# Nanobody edits against an Actinomadura carrier domain-containing protein

The target is a carrier domain-containing protein from Actinomadura, possibly a single domain of it.

Target sequence: MTGDVVLETLRRIVADSHGEVPEITADSRFADLEIDSLVLLELSVVLERACGVKIFEDELVDAGTARAVAALLRERSAVG

Starting nanobody (VHH), numbered sequentially along the chain: EVQLVESGGGLVQAGGSLRLSCVASGIEEPLELTAWYRQPPGNERDWVATIHGEETYYADSVKGRFTVSRDNAKNTLYLQMNSLEPEDTATYYCWDVYNDIWGQGTLVTVSS

The two are predicted to dock like this:
């Protein structure tokens, strides 16, 4: 099943750094998942390199969920 | 042991077309997030296009001219390049984003 690029990327970053992935859904809040700033920084880097859209770490924190980040990604991809 | 091999590069005149291929080996299922980059002579690698599932993303400089696609049965990523311009001259690389693996590159030269 093809997942959203933000959610799939986040799951993979967490798996690489923690060994196992807790249940992460599009509506899971980053604050509740104990996702640290290094994970969010890496997510920012991957999205820029793979999708051509820069979303800064503080914007990821403010968005708070993968669904909100995916909405940002879509919005900025459509405008550029 | 994941390996990516690009092919299909060559010399083409401006206005022409080429299709590049990137074959992945050492995996059981197709790569989920795969991108094309290019490195013009004497310059840095620039992002070109990306495919994730059925979603595609393109750099502004190639929108409308290039199309990325994937054949999951062959573990192959394609880049169809139309209306080529001399500034498209570069070595083109495919990149498996999640495994951070790059192919060796294939050279595209567009003559005016």
């Amino acid at each position: 099943m093809t997942g959203d690029v933000v959610l799939e990327t986040l799951r993979r970053i967490v798996a690489d750094s923690h060994g196992e992935v807790p249940e992460i859904t599009a509506d899971s809040r980053f604050a509740d998942l104990e996702i640290d700033s290094l994970v969010l920084l890496e997510l920012s880097v991957v999205l820029e390199r793979a999708c051509g859209v820069k979303i800064f770490e503080d914007e990821l924190v403010d968005a708070g969920t993968a669904r909100a980040v995916a909405a940002l990604l879509r919005e900025r991809s459509a405008v550029g | 042991e994941v390996q990516l091999v690009e092919s299909g590069g060559g010399l083409v005149q401006a206005g022409g077309s080429l299709r590049l291929s990137c074959v992945a080996s050492g995996i059981e299922e197709p790569l989920e997030l795969t991108a094309w980059y290019r490195q013009p002579p004497g310059n840095e690698r620039d992002w070109v296009a990306t495919i994730h599932g059925e979603e595609t993303y393109y750099a502004d400089s190639v929108k409308g001219r290039f199309t990325v696609s994937r054949d999951n049965a062959k573990n192959t990523l394609y880049l169809q390049m139309n209306s080529l311009e001399p500034e498209d001259t570069a070595t083109y690389y495919c990149w498996d984003v999640y495994n951070d693996i790059w192919g060796q590159g294939t050279l595209v030269t567009v003559s005016s």

All structures and binding effects described here come from computational prediction, not laboratory measurement.

1. The predicted effect of L33M on binding is positive. In the starting design, Leu33 of CDR1 packs against the target's Val5 and Ala50, both in helices. Methionine keeps only the Val5 contact, so the contacts alone do not explain the gain, although a flexible nonpolar side chain may settle more easily here. This variant becomes the current lead.

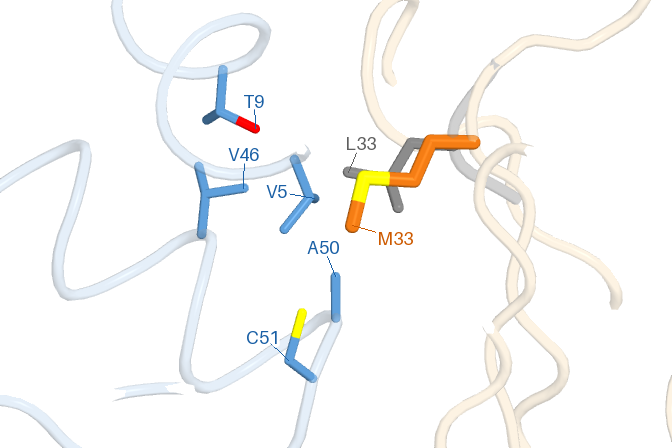
L33M is shown near the target's Val5, Val46 and Ala50, with the old side chain gray, the new one orange and target residues blue. Each close-up shows one of several predicted models, with close polar atoms joined by dashes; the discussion ignores those that don't recur across predictions.

2. Predicted effect on affinity, E54R: strongly detrimental. Glu54 in CDR2 has no lasting contact with the target, yet with arginine in its place the nanobody has no reliable bound position. No lost contact accounts for this. The charge reversal may disturb the loop or its electrostatic surroundings. Glu54 stays.

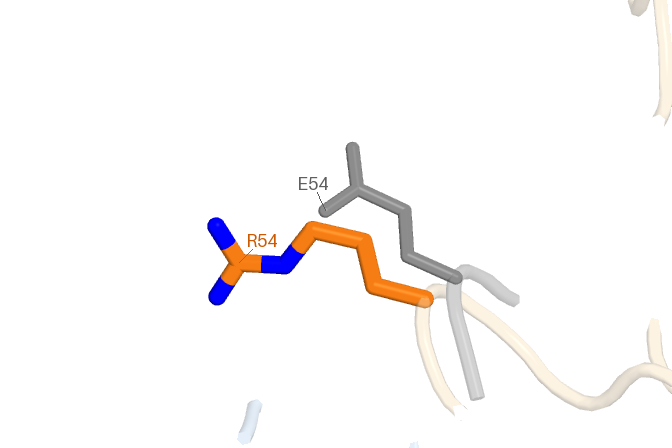
E54R is shown with no target residue near enough to draw.

3. For this binder, G53S is predicted to be binding-neutral. Gly53 in CDR2 only grazes the target's Thr2, and serine makes no persistent contact. The loop appears to accept a small polar side chain without gaining a partner for it. The current lead is unchanged.

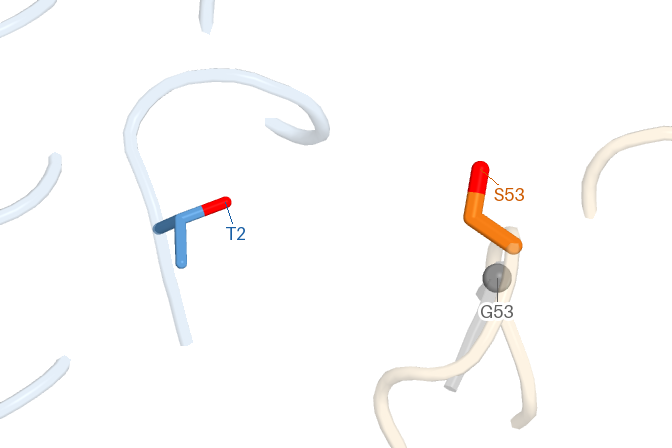
G53S is shown beside the target's Thr2.

4. The predicted effect of Y98F on binding is negative. Tyr98 in CDR3 lies against the target's Glu8, Thr9 and Arg12 and hydrogen-bonds to Thr9. Phenylalanine preserves the packing but, lacking the hydroxyl, loses that bond. A new hydrogen bond from its backbone to Arg12 and a contact between the binder's Met33 and the target's Ala50 evidently do not compensate. This polar stretch of helix seems to prefer a polar partner, and Tyr98 is retained.

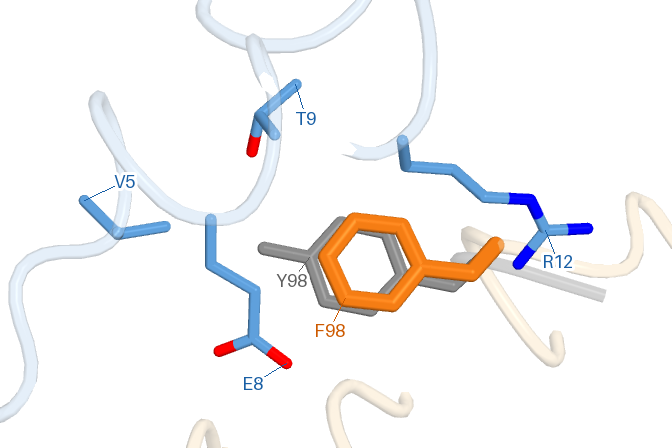
Y98F is shown with the target's Glu8, Thr9 and Arg12.

5. Effect on affinity, G53D: essentially none expected. Like serine, aspartate gives up the binder's faint contact with the target's Thr2 and finds no stable replacement. The binder's Met33 picks up the target's Ala50, with no clear benefit. Glycine seems to contribute little that could be lost here, and the edit is not carried forward.

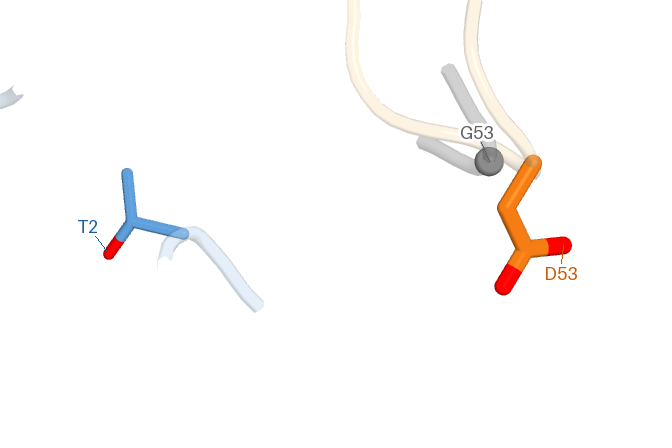
G53D is shown beside the target's Thr2.

6. For this binder, Y57W is predicted to help binding. Tyr57 in CDR2 rests on the target's Cys51, whereas tryptophan reaches both Cys51 and Val5. The larger ring probably covers more of this nonpolar surface. The binder's nearby Glu55 also gains a salt bridge to the target's Arg74, which may contribute. The variant becomes the current lead.

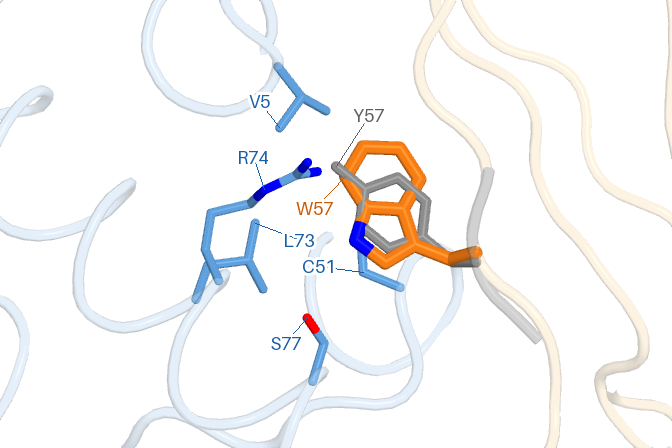
Y57W is shown among the target's Val5, Cys51, Leu73, Arg74 and Ser77.

7. The predicted effect of E32T, T50N and W57F together is strongly negative, and no dependable complex emerges. In the current lead, Glu32 of CDR1 just brushes the target's Arg12. Thr50 of CDR2 packs on the target's Ala50 and hydrogen-bonds to its backbone, while Trp57 covers the target's Val5 and Cys51. Asparagine could upset the close fit at Ala50, and phenylalanine offers a smaller ring, but the loss cannot be assigned to any one edit. None is kept.

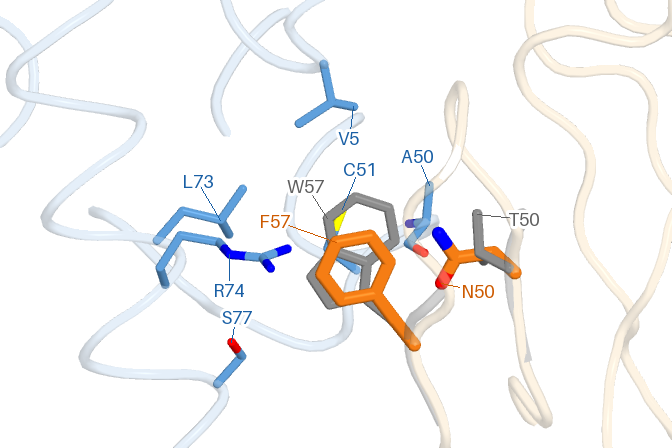
W57F and T50N are overlaid on the earlier design's pose, near the target's Val5, Ala50 and Cys51.

8. Predicted effect on affinity, M33F with G53R and Y98D: beneficial. Phe33 packs on the target's Val5 and Ala50, where Met33 touches only Val5. Arg53 replaces a glycine that has no regular partner, forming a salt bridge with the target's Glu8, packing on its Gly3 and hydrogen-bonding to that glycine's backbone. Asp98 trades the tyrosine's contacts with the target's Glu8 and Thr9 for a salt bridge to Arg12, against which it still packs. Elsewhere, the binder's His52 gains a hydrogen bond to Glu8, and its Glu55 comes close to the target's like-charged Asp4. Matching two opposite charges on one helix plausibly helps, but this round does not separate the edits. All three enter the current lead.

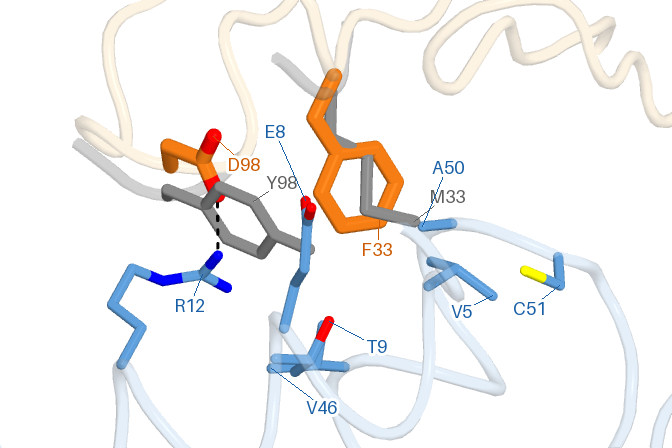
M33F and Y98D are shown with the target's Val5, Glu8, Arg12 and Ala50.

9. For this binder, W57E is predicted to hinder binding severely. Trp57 packs on the target's Val5 and Cys51, and with glutamate the complex cannot be modelled with confidence. A smaller, charged side chain is probably a poor cover for this nonpolar patch, consistent with the earlier gain from enlarging the ring. Trp57 remains.

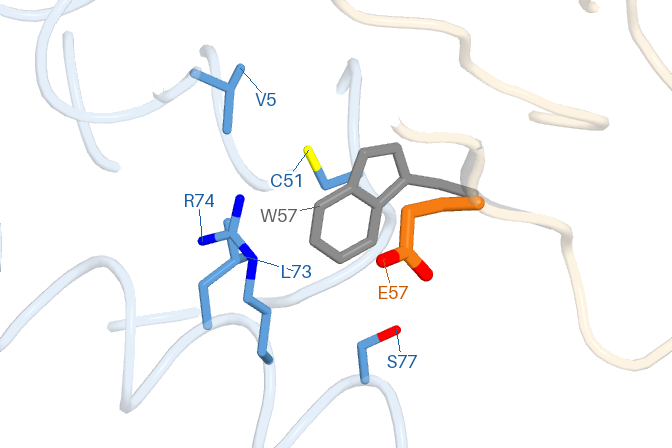
W57E is overlaid on the earlier design's pose, near the target's Val5, Cys51 and Arg74.

10. The predicted effect of V97I on binding is strongly negative. Val97 in CDR3 sits against the target's Ala50. Isoleucine adds just one carbon, yet the variant has no well-defined binding position. The likely inference is that this contact leaves little spare room, so even a conservative enlargement is costly. Valine is kept.

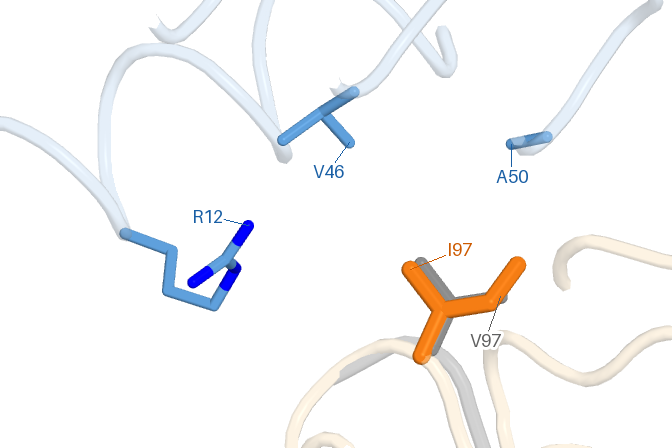
V97I is shown with the target's Arg12, Val46 and Ala50.

11. Predicted effect on affinity, H52W: strongly detrimental. His52 in CDR2 packs on the target's Val5 and hydrogen-bonds to its Glu8. Tryptophan spreads across the target's Gly3, Asp4, Val5 and Glu8, but that bond disappears, as does the salt bridge from the binder's Arg53 to Glu8. The binder's Glu32 and Glu55 no longer lie near like charges, yet neither this relief nor the wider packing is enough. Polar pairing with Glu8 appears to matter more than bulk, and His52 stays.

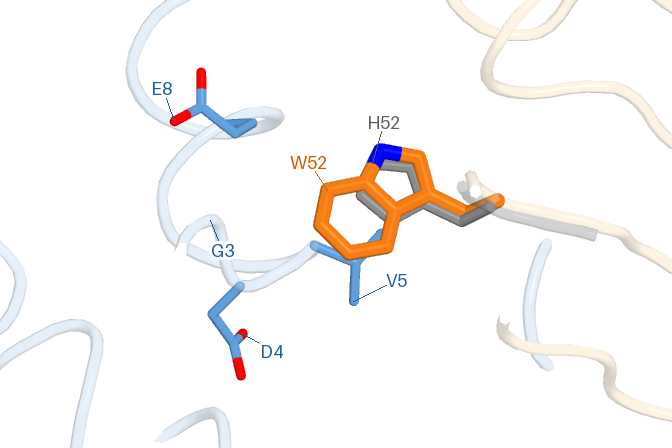
H52W is shown against the target's Gly3, Asp4, Val5 and Glu8.

12. For this binder, E55R is expected to hinder binding greatly. Glu55 in CDR2 lies near the target's acidic Asp4 but also forms a salt bridge with its Arg74. With arginine, no credible bound arrangement is found. The reversal could relieve repulsion from Asp4, but it would set a positive charge against Arg74, apparently the more important partner. The edit is discarded.

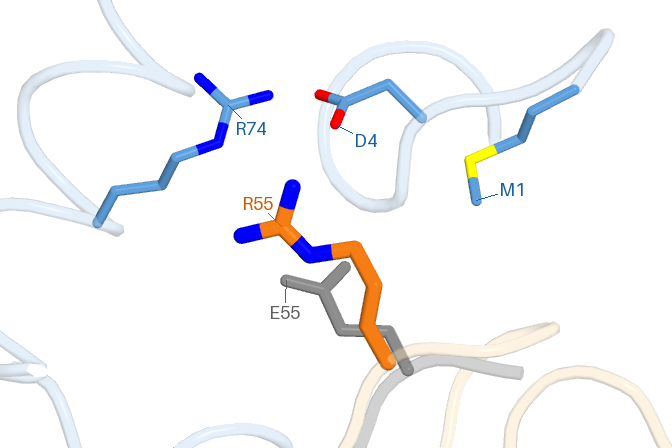
E55R is shown with the target's Met1, Asp4 and Arg74.

13. The predicted effect of R53D on binding is strongly negative. Arg53 bridges to the target's Glu8 and engages its Gly3, whereas aspartate only packs on the target's Met1. The binder's His52 gains contact with the target's Asp4, but Asp98 stops packing on the target's Arg12. Aspartate is neutral relative to glycine in round 5, so the drop probably reflects losing arginine more than adding an acid. This supports a role for Arg53 in the gain of round 8, and it is retained.

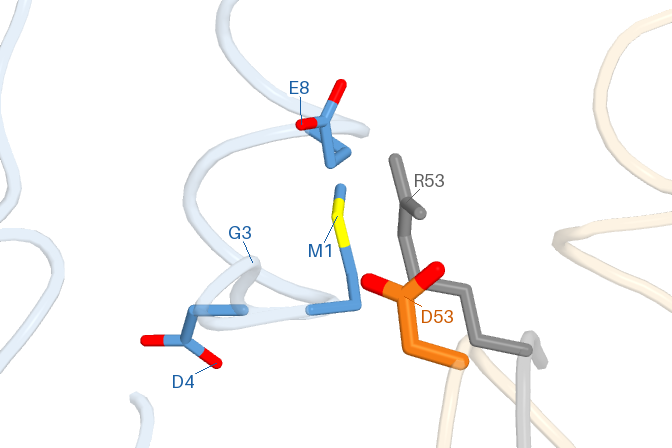
R53D is shown near the target's Met1, Gly3, Asp4 and Glu8.

14. Predicted effect on affinity, F33Y: strongly detrimental. Phe33 in CDR1 packs on the target's Val5 and Ala50, and adding a hydroxyl leaves the nanobody's placement unresolved. Leucine, methionine and phenylalanine are all accommodated here, suggesting a nonpolar site with no room or bonding partner for that group. The current lead keeps Phe33.

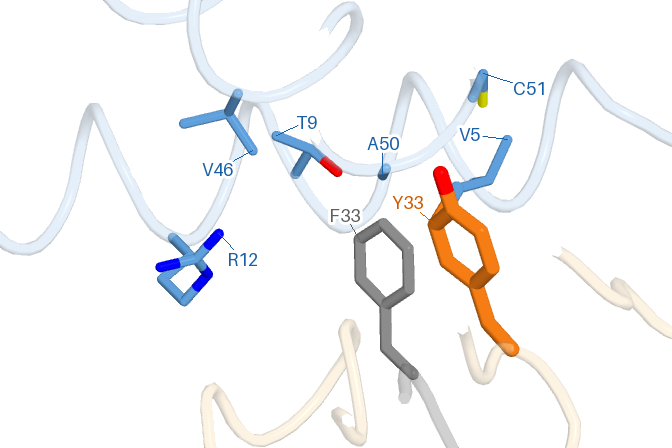
F33Y is shown among the target's Val5, Thr9, Val46 and Ala50.

15. For this binder, E32M is predicted to help binding. Glu32 in CDR1 sits close to the target's Glu8, which carries the same charge. Methionine makes no sustained contact, so the gain probably comes from removing repulsion. It occurs even though the binder's Arg53 loses its hydrogen bond to the backbone of the target's Gly3. This variant becomes the current lead.

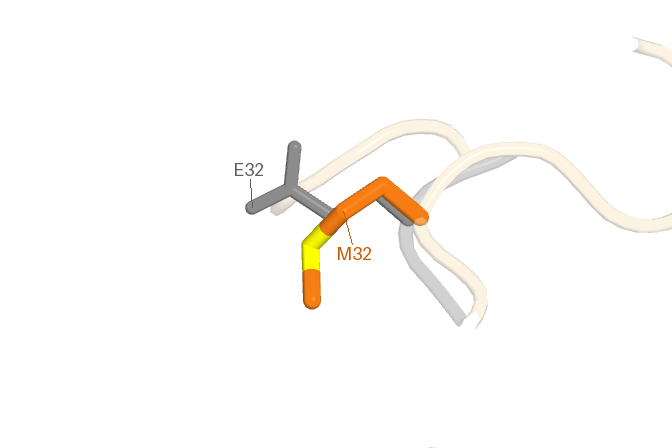
E32M is shown with no target residue within drawing range.

16. The predicted effect of W95Y on binding is strongly negative. Trp95 in CDR3 spans the target's Arg49 and Ala50, while tyrosine reaches only Arg49. The binder's Trp47 also loses its packing on Ala50, and its Arg53 no longer packs on the target's Gly3. The binder's Asp60 gains contact with the target's Ala78, and Glu55 is no longer close to the target's Asp4. These scattered changes suggest that the smaller ring lets the whole nanobody shift. Trp95 is retained.

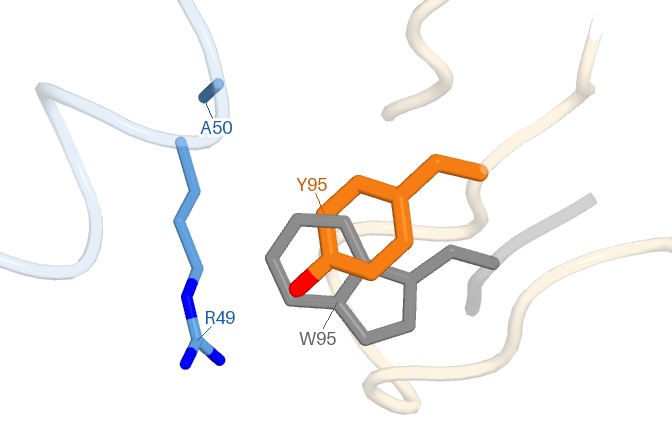
W95Y is shown with the target's Arg49 and Ala50.

The best design overall comes from round 15 and differs from the start by E32M, L33F, G53R, Y57W and Y98D. It is predicted to bind far better than the starting nanobody, and its modelled interface is confident.

Final sequence: EVQLVESGGGLVQAGGSLRLSCVASGIEEPLMFTAWYRQPPGNERDWVATIHREETWYADSVKGRFTVSRDNAKNTLYLQMNSLEPEDTATYYCWDVDNDIWGQGTLVTVSS

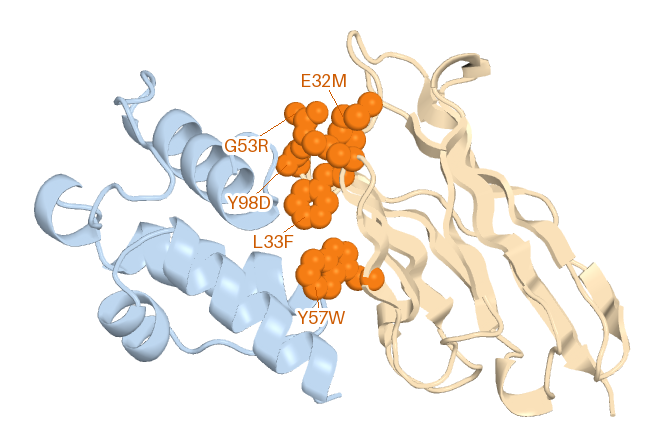
The final complex shows the target in pale blue and the binder in pale orange, with side chains that differ from the start as orange spheres.

The predictions favor a closely fitted, largely nonpolar core around the target's Val5, Ala50 and Cys51. The binder's Phe33 covers Val5, Val46 and Ala50, its Val97 meets Ala50, and its Trp95 spans Arg49 and Ala50. Trp57 extends this surface over the target's Cys51, Leu73, Arg74 and Ser77. The binder's Tyr37 hydrogen-bonds to the backbone of Arg49, and its Trp47 and Thr50 to that of Ala50, though none of these three is edited alone. Around the core, the predictions favor complementary polar groups: the binder's His52 and Arg53 for the target's Glu8, Glu55 for Arg74, and Asp98 for Arg12. The binder's untested Asp100 likewise pairs with Arg49.

In the binder, the predictions argue against a hydroxyl on the ring at 33, extra bulk at 52 or 97, a smaller ring at 95, and an acid at 57. They also disfavor charge reversal at 53, 54 or 55, and a purely nonpolar ring at 98. At 32, they favor uncharged methionine over a glutamate that lies near the target's Glu8.